# Side-chain replacements in a minibinder against SSU05_1260

The target is the UPF0342 protein SSU05_1260 from Streptococcus suis.

Target sequence: MSTNIYDIANELERAIRNLPEYKAVEAVKVSVEGNSEAKEILESYISFQKEIQSKLQAGEIPTEADQKKMLDFNKKVQGNPLLTEYFSKQQQLGTYVADLERIIFKPLNELL

Starting binder sequence: PSILLFMTRRSKEATNNKAFDVFFALVNSKEGSEEHRRLRAELEALAREAKALHRLEKALERMD

This is the structural model for those sequences.
Amino acid sequence: MSTNIYDIANELERAIRNLPEYKAVEAVKVSVEGNSEAKEILESYISFQKEIQSKLQAGEIPTEADQKKMLDFNKKVQGNPLLTEYFSKQQQLGTYVADLERIIFKPLNELL
Amino acid sequence: PSILLFMTRRSKEATNNKAFDVFFALVNSKEGSEEHRRLRAELEALAREAKALHRLEKALERMD
């Protein structure tokens, strides 16, 4: 086991890349990028997410129109098997990464 | 960047992501239900927190 913190970090990176959850997201991402319909829906969804997060950061609550747009995206995603799989695999990986994040940043939180 | 600025940026990002998740859940909840009201209140609280963290981030950036 390396005692150098940077060697440990590089080992963690390699371990993350070898997770089945990581490989699953990697594979489905390739499939989405190769399907123009799925890709376009995902790109629009990401743009919408950024718009909503910007509003929330400004203290604004999403409007009824924003809620209707979100519902429309839900329908588009549910009707697209690649996007359904993409979000499912992203959630599985995200759970794993959230645990790692908590462990890694605990020392910094204790200094604040 | 200072540790405080670094951790503030992380907290802001986490709050923004959670707020979007709550918004998603709110849209999928039944209007008029207790769950819908709870999610609405949670979203409002997260928006206030996100705004506060954004303001703190900008203040800390001026110090760095």

All structures and outcomes described here are computed predictions that have not been verified by measurement.

## The central interface around target I52 and M70

The first design, L4A/F24N, is predicted to associate with the target more readily than the starting sequence. Both positions lie in binder helix 1. N24 keeps the contact that F24 makes with target M70 and forms a hydrogen bond to target N74, while A4 largely withdraws from target L112. Pairing two amides may help, but neither replacement is tested alone. Both are carried forward, and this design becomes the parent sequence.

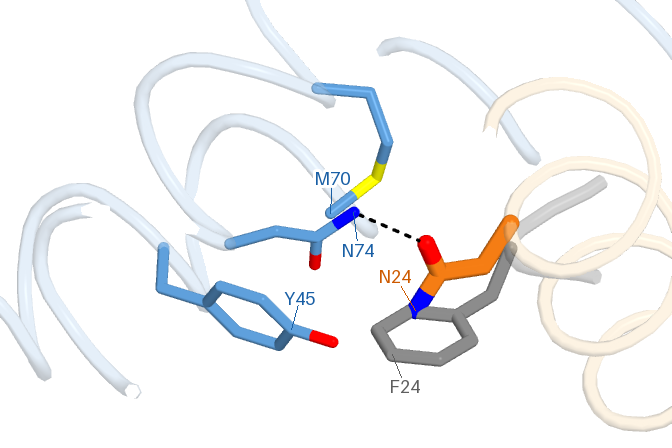
F24N beside target Y45, M70 and N74, with the old side chain gray, the new one orange and target residues blue. The close-ups each come from a single predicted structure, whose polar contacts are dashed; the description keeps to bonds found in a majority of the models.

With V27W/A47E included, the binder is expected to fall far short of the parent sequence. W27 retains target Q67 and M70 but loses L71, and E47, in helix 2, lies against target L56 and I61. Binder N16 also loses its hydrogen bonds to the target. A bulky indole or a charge beside hydrophobic residues could each be responsible.

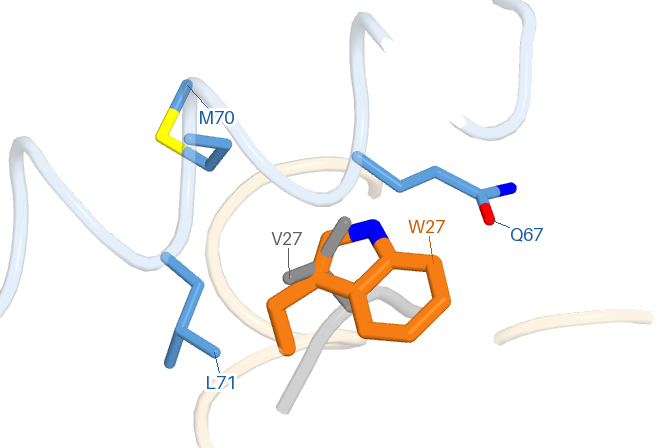
V27W with target Q67, M70 and L71.

With F20L, modelled binding comes out weaker than for the parent sequence. Binder F20 fills a site formed by target Y45, F48, Q49, I52, Q53 and M70, of which leucine reaches only I52 and Q53. The site appears to need the breadth of the ring as well as its hydrophobicity.

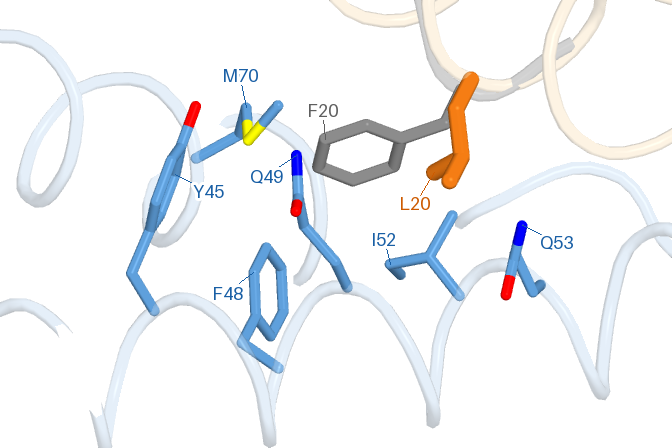
F20L among target Y45, F48, Q49, I52, Q53 and M70.

## The target's C-terminal end

Against the parent sequence, M7T/N17Q ties on predicted binding and is not retained. Binder M7 spans target F105, L108, N109 and L112, whereas the shorter threonine meets only L112. Q17 hydrogen-bonds to target Q49 in place of Q53, preserving a polar link.

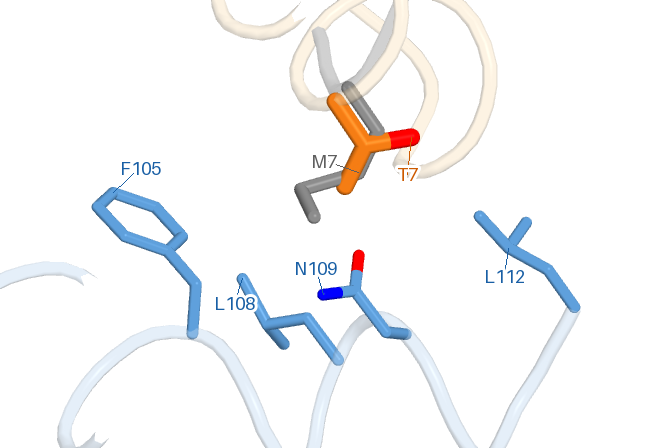
M7T with target F105, L108, N109 and L112.

For M7Q/A47V, the computed effect on binding is neutral, and the parent sequence stands. Q7 still lies along target L108 and L112 and hydrogen-bonds to N109, so a polar side chain of similar length may substitute for methionine. V47 trades target L56 for G59 and I61.

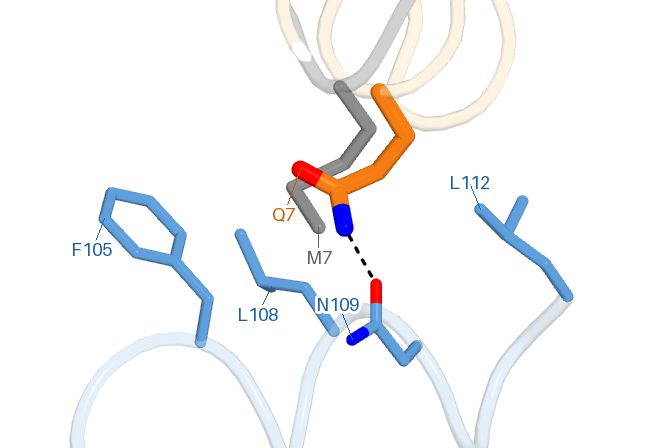
M7Q with target F105, L108, N109 and L112.

The I3L/E31P design is predicted to associate about as readily as the parent sequence and is set aside. L3 adds target L111 to the contacts of I3 with L108 and L112, but binder F6 loses target L108, possibly offsetting the gain. Binder position 31 sits in a loop and has no stable target contact with either side chain.

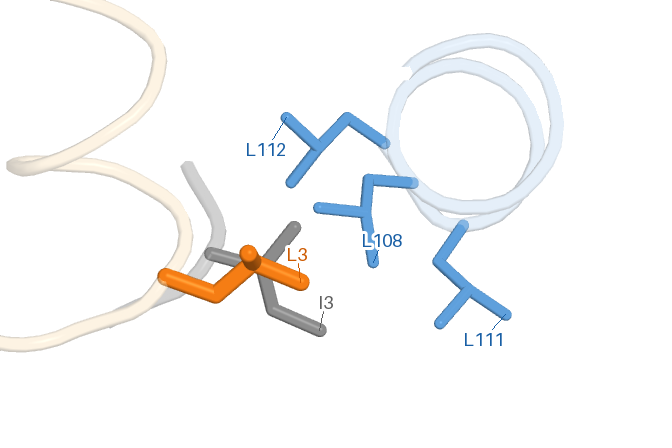
I3L with target L108, L111 and L112.

## The target's I61 loop and the following helix

A binder carrying R40L/E44L is expected to track the parent sequence closely. In helix 2, L44 settles against target I61, which glutamate only grazes, while L40 gives up the arginine's marginal contact with the same residue. Extra hydrophobic surface here brings no apparent benefit, and neither replacement is kept.

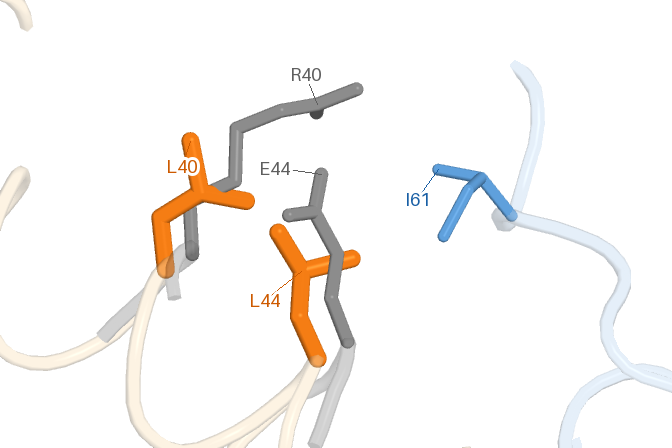
E44L and R40L with target I61.

With N24I/R40W, modelled binding is about equal to that of the parent sequence, which stays in place. I24 holds target M70 but cannot form the side-chain hydrogen bond to N74. W40 reaches target Q67, and binder L43 gains target P62. Either the hydrogen bond is dispensable or the new contacts compensate for it.

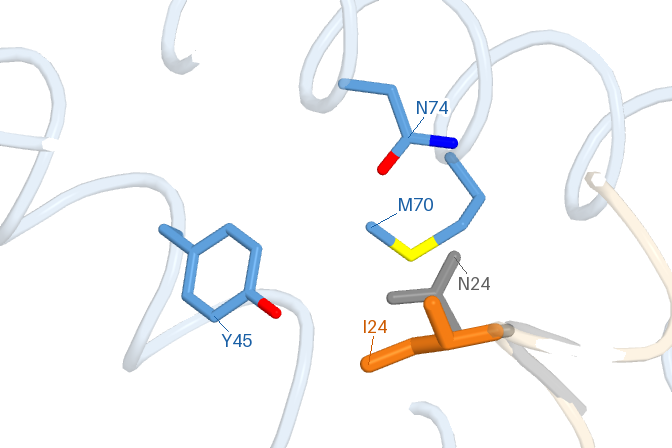
N24I with target Y45, M70 and N74.

Against the parent sequence, V27A wins slightly on predicted binding and is carried forward. Alanine keeps target Q67 and M70 while giving up the valine's contact with L71, and neighboring binder L26 now meets target Q67. A small residue may let the helices seat more comfortably, consistent with the poor result for the design containing W27.

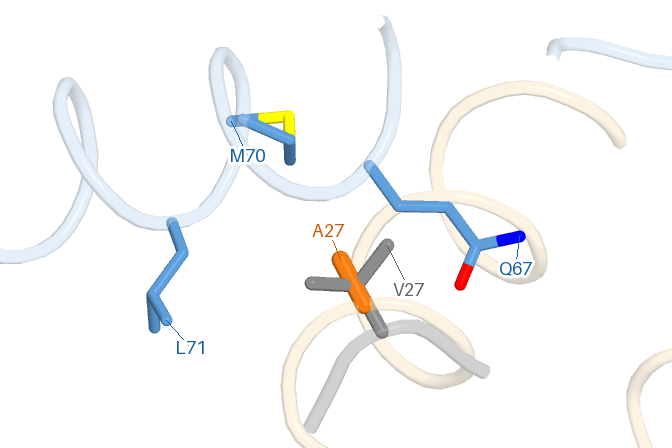
V27A with target Q67, M70 and L71.

The N28R/H54T pair has a neutral computed effect on binding and is dropped. Like asparagine, R28 only skims target L71 and N74. T54, in helix 2, loses the histidine's hydrogen bond and most of its contact with target Q57. Binder A27 and A47 gain target L71 and G59, respectively, which may balance the loss.

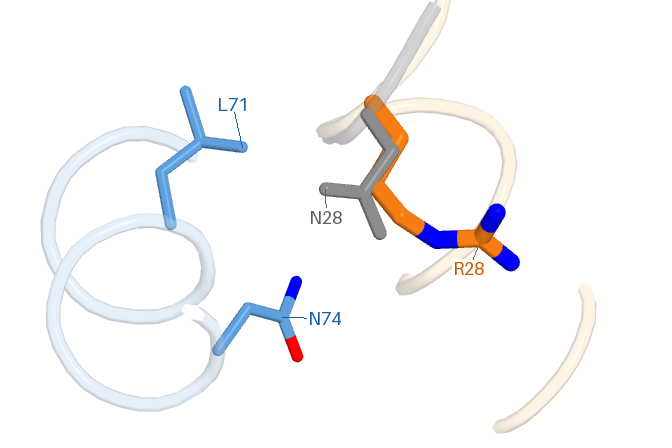
N28R with target L71 and N74.

## The surface around target Q53 and Q57

The N17K design is predicted to associate slightly less readily than the parent sequence. Binder N17 hydrogen-bonds to target Q53, which lysine scarcely contacts. Nearby, binder K12 loses its contact with target Q57, and binder N16 loses its hydrogen bond to that residue. The long, charged side chain seems to unsettle this polar network, and N17 stays.

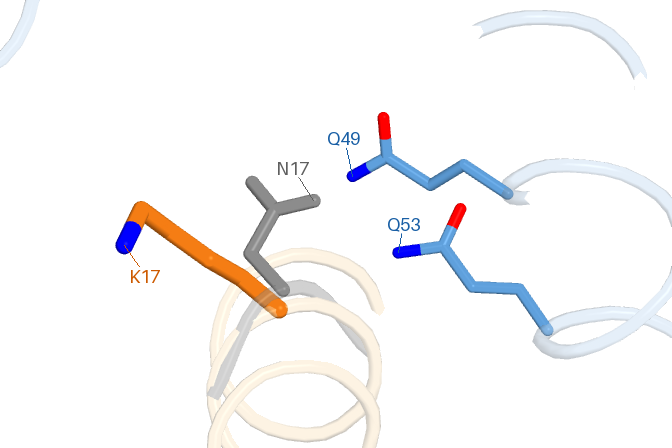
N17K with target Q49 and Q53.

With N16L/L26H included, the binder is expected to outbind the parent sequence. L16 gives up the hydrogen bond to target Q57, keeps the backbone hydrogen bond to Q53, and rests against Q53, L56 and Q57. H26 has less contact with target Q67 than leucine does. Broader nonpolar packing at position 16 is a plausible cause, although the two replacements are not separated. Both enter the parent sequence.

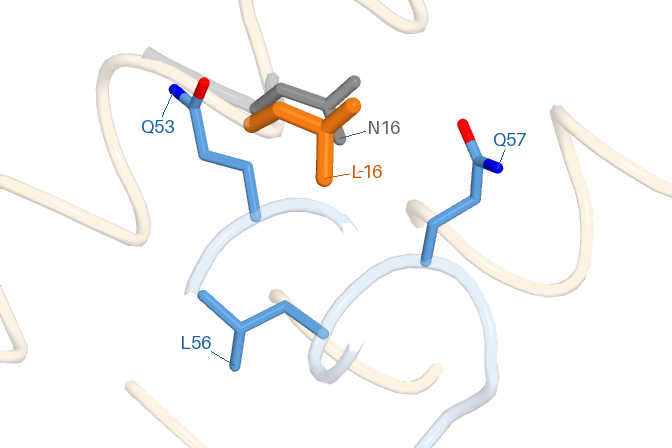
N16L with target Q53, L56 and Q57.

## Along the face of binder helix 1

With I3L/F6I, modelled binding comes out level with the parent sequence, and the pair is not adopted. L3 again adds target L111, while I6 loses the phenylalanine's contacts with target F105 and L108. The salt bridge from binder R10 to target E101 also disappears. The contacts do not explain why these losses cost so little.

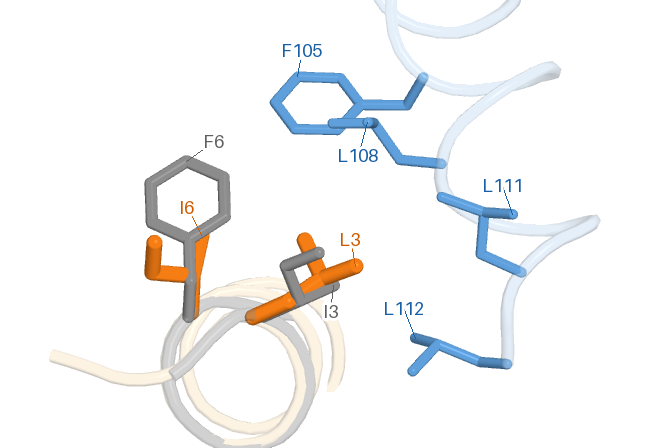
I3L and F6I with target F105, L108, L111 and L112.

Against the parent sequence, F20S loses on predicted binding. Serine hydrogen-bonds to target Q49 and Q53 but forfeits the ring's packing against Y45, F48, Q49, I52 and M70. Together with F20L, this suggests that filling the site matters more than adding polar bonds at its rim.

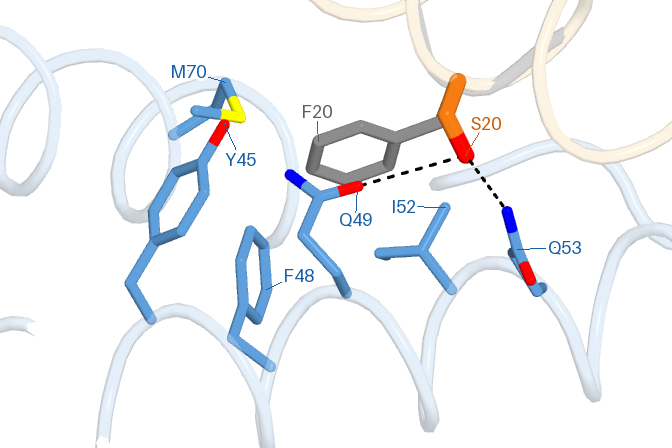
F20S among target Y45, F48, Q49, I52, Q53 and M70.

For M7V/N28H, the predicted effect on binding is neutral, leaving the parent sequence unchanged. V7 keeps target L112 but loses F105 and L108. H28 retains target L71 and adds packing and a hydrogen bond with N74. The two effects may cancel, or both may be small.

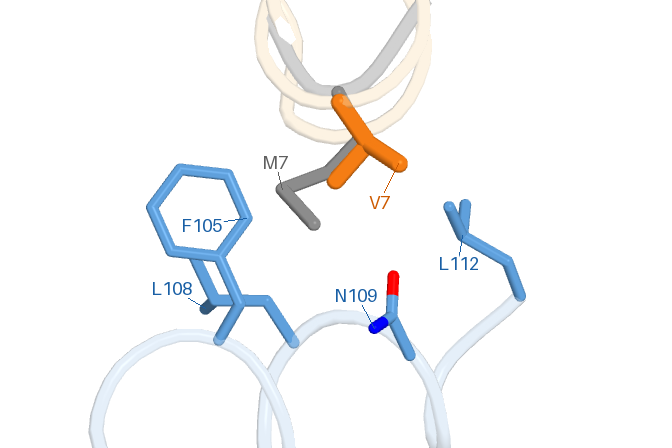
M7V with target F105, L108, N109 and L112.

The N24Y design is expected to associate about as readily as the parent sequence and is not kept. Tyrosine preserves both the contact with target M70 and the hydrogen bond to N74, while binder F20 loses target M70 and binder A27 loses target L71. Position 24 therefore appears to have room for a large side chain.

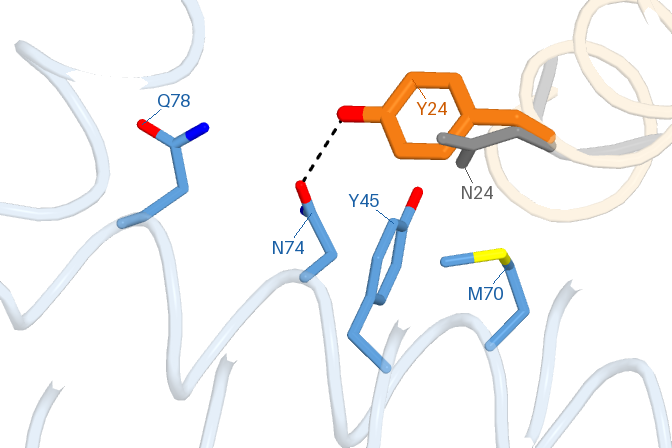
N24Y with target Y45, M70, N74 and Q78.

## The interface as a whole

The best design is L4A/N16L/F24N/L26H/V27A. It is predicted to bind far better than the starting sequence, and its interface is modelled with confidence.

Final binder sequence: PSIALFMTRRSKEATLNKAFDVFNAHANSKEGSEEHRRLRAELEALAREAKALHRLEKALERMD

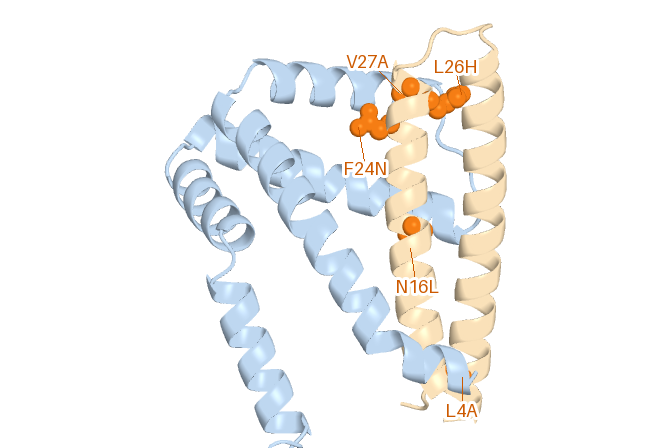
The whole final complex, with the target pale blue, the binder pale orange and side chains that differ from the start as orange spheres.

The predictions favor an aromatic center on binder helix 1. F20 occupies the site at target Y45, F48, I52 and M70, and F23, which is never varied, extends the packing toward target P62 and Q67. Around this center they favor alanine at 27 and an amide at 17. Leucine at 16, facing target L56, is favored in combination with H26. At 24, asparagine and tyrosine serve about equally, and both hydrogen-bond to target N74, although that bond is not shown to be essential.

Binder positions 3, 6 and 7 cover the target's hydrophobic C-terminal end and tolerate the paired replacements tested, as do positions 28, 40, 44 and 54 elsewhere. The predictions argue against shrinking F20, more mildly against lysine at 17, and most strongly against combining a bulky residue at 27 with an acidic one at 47.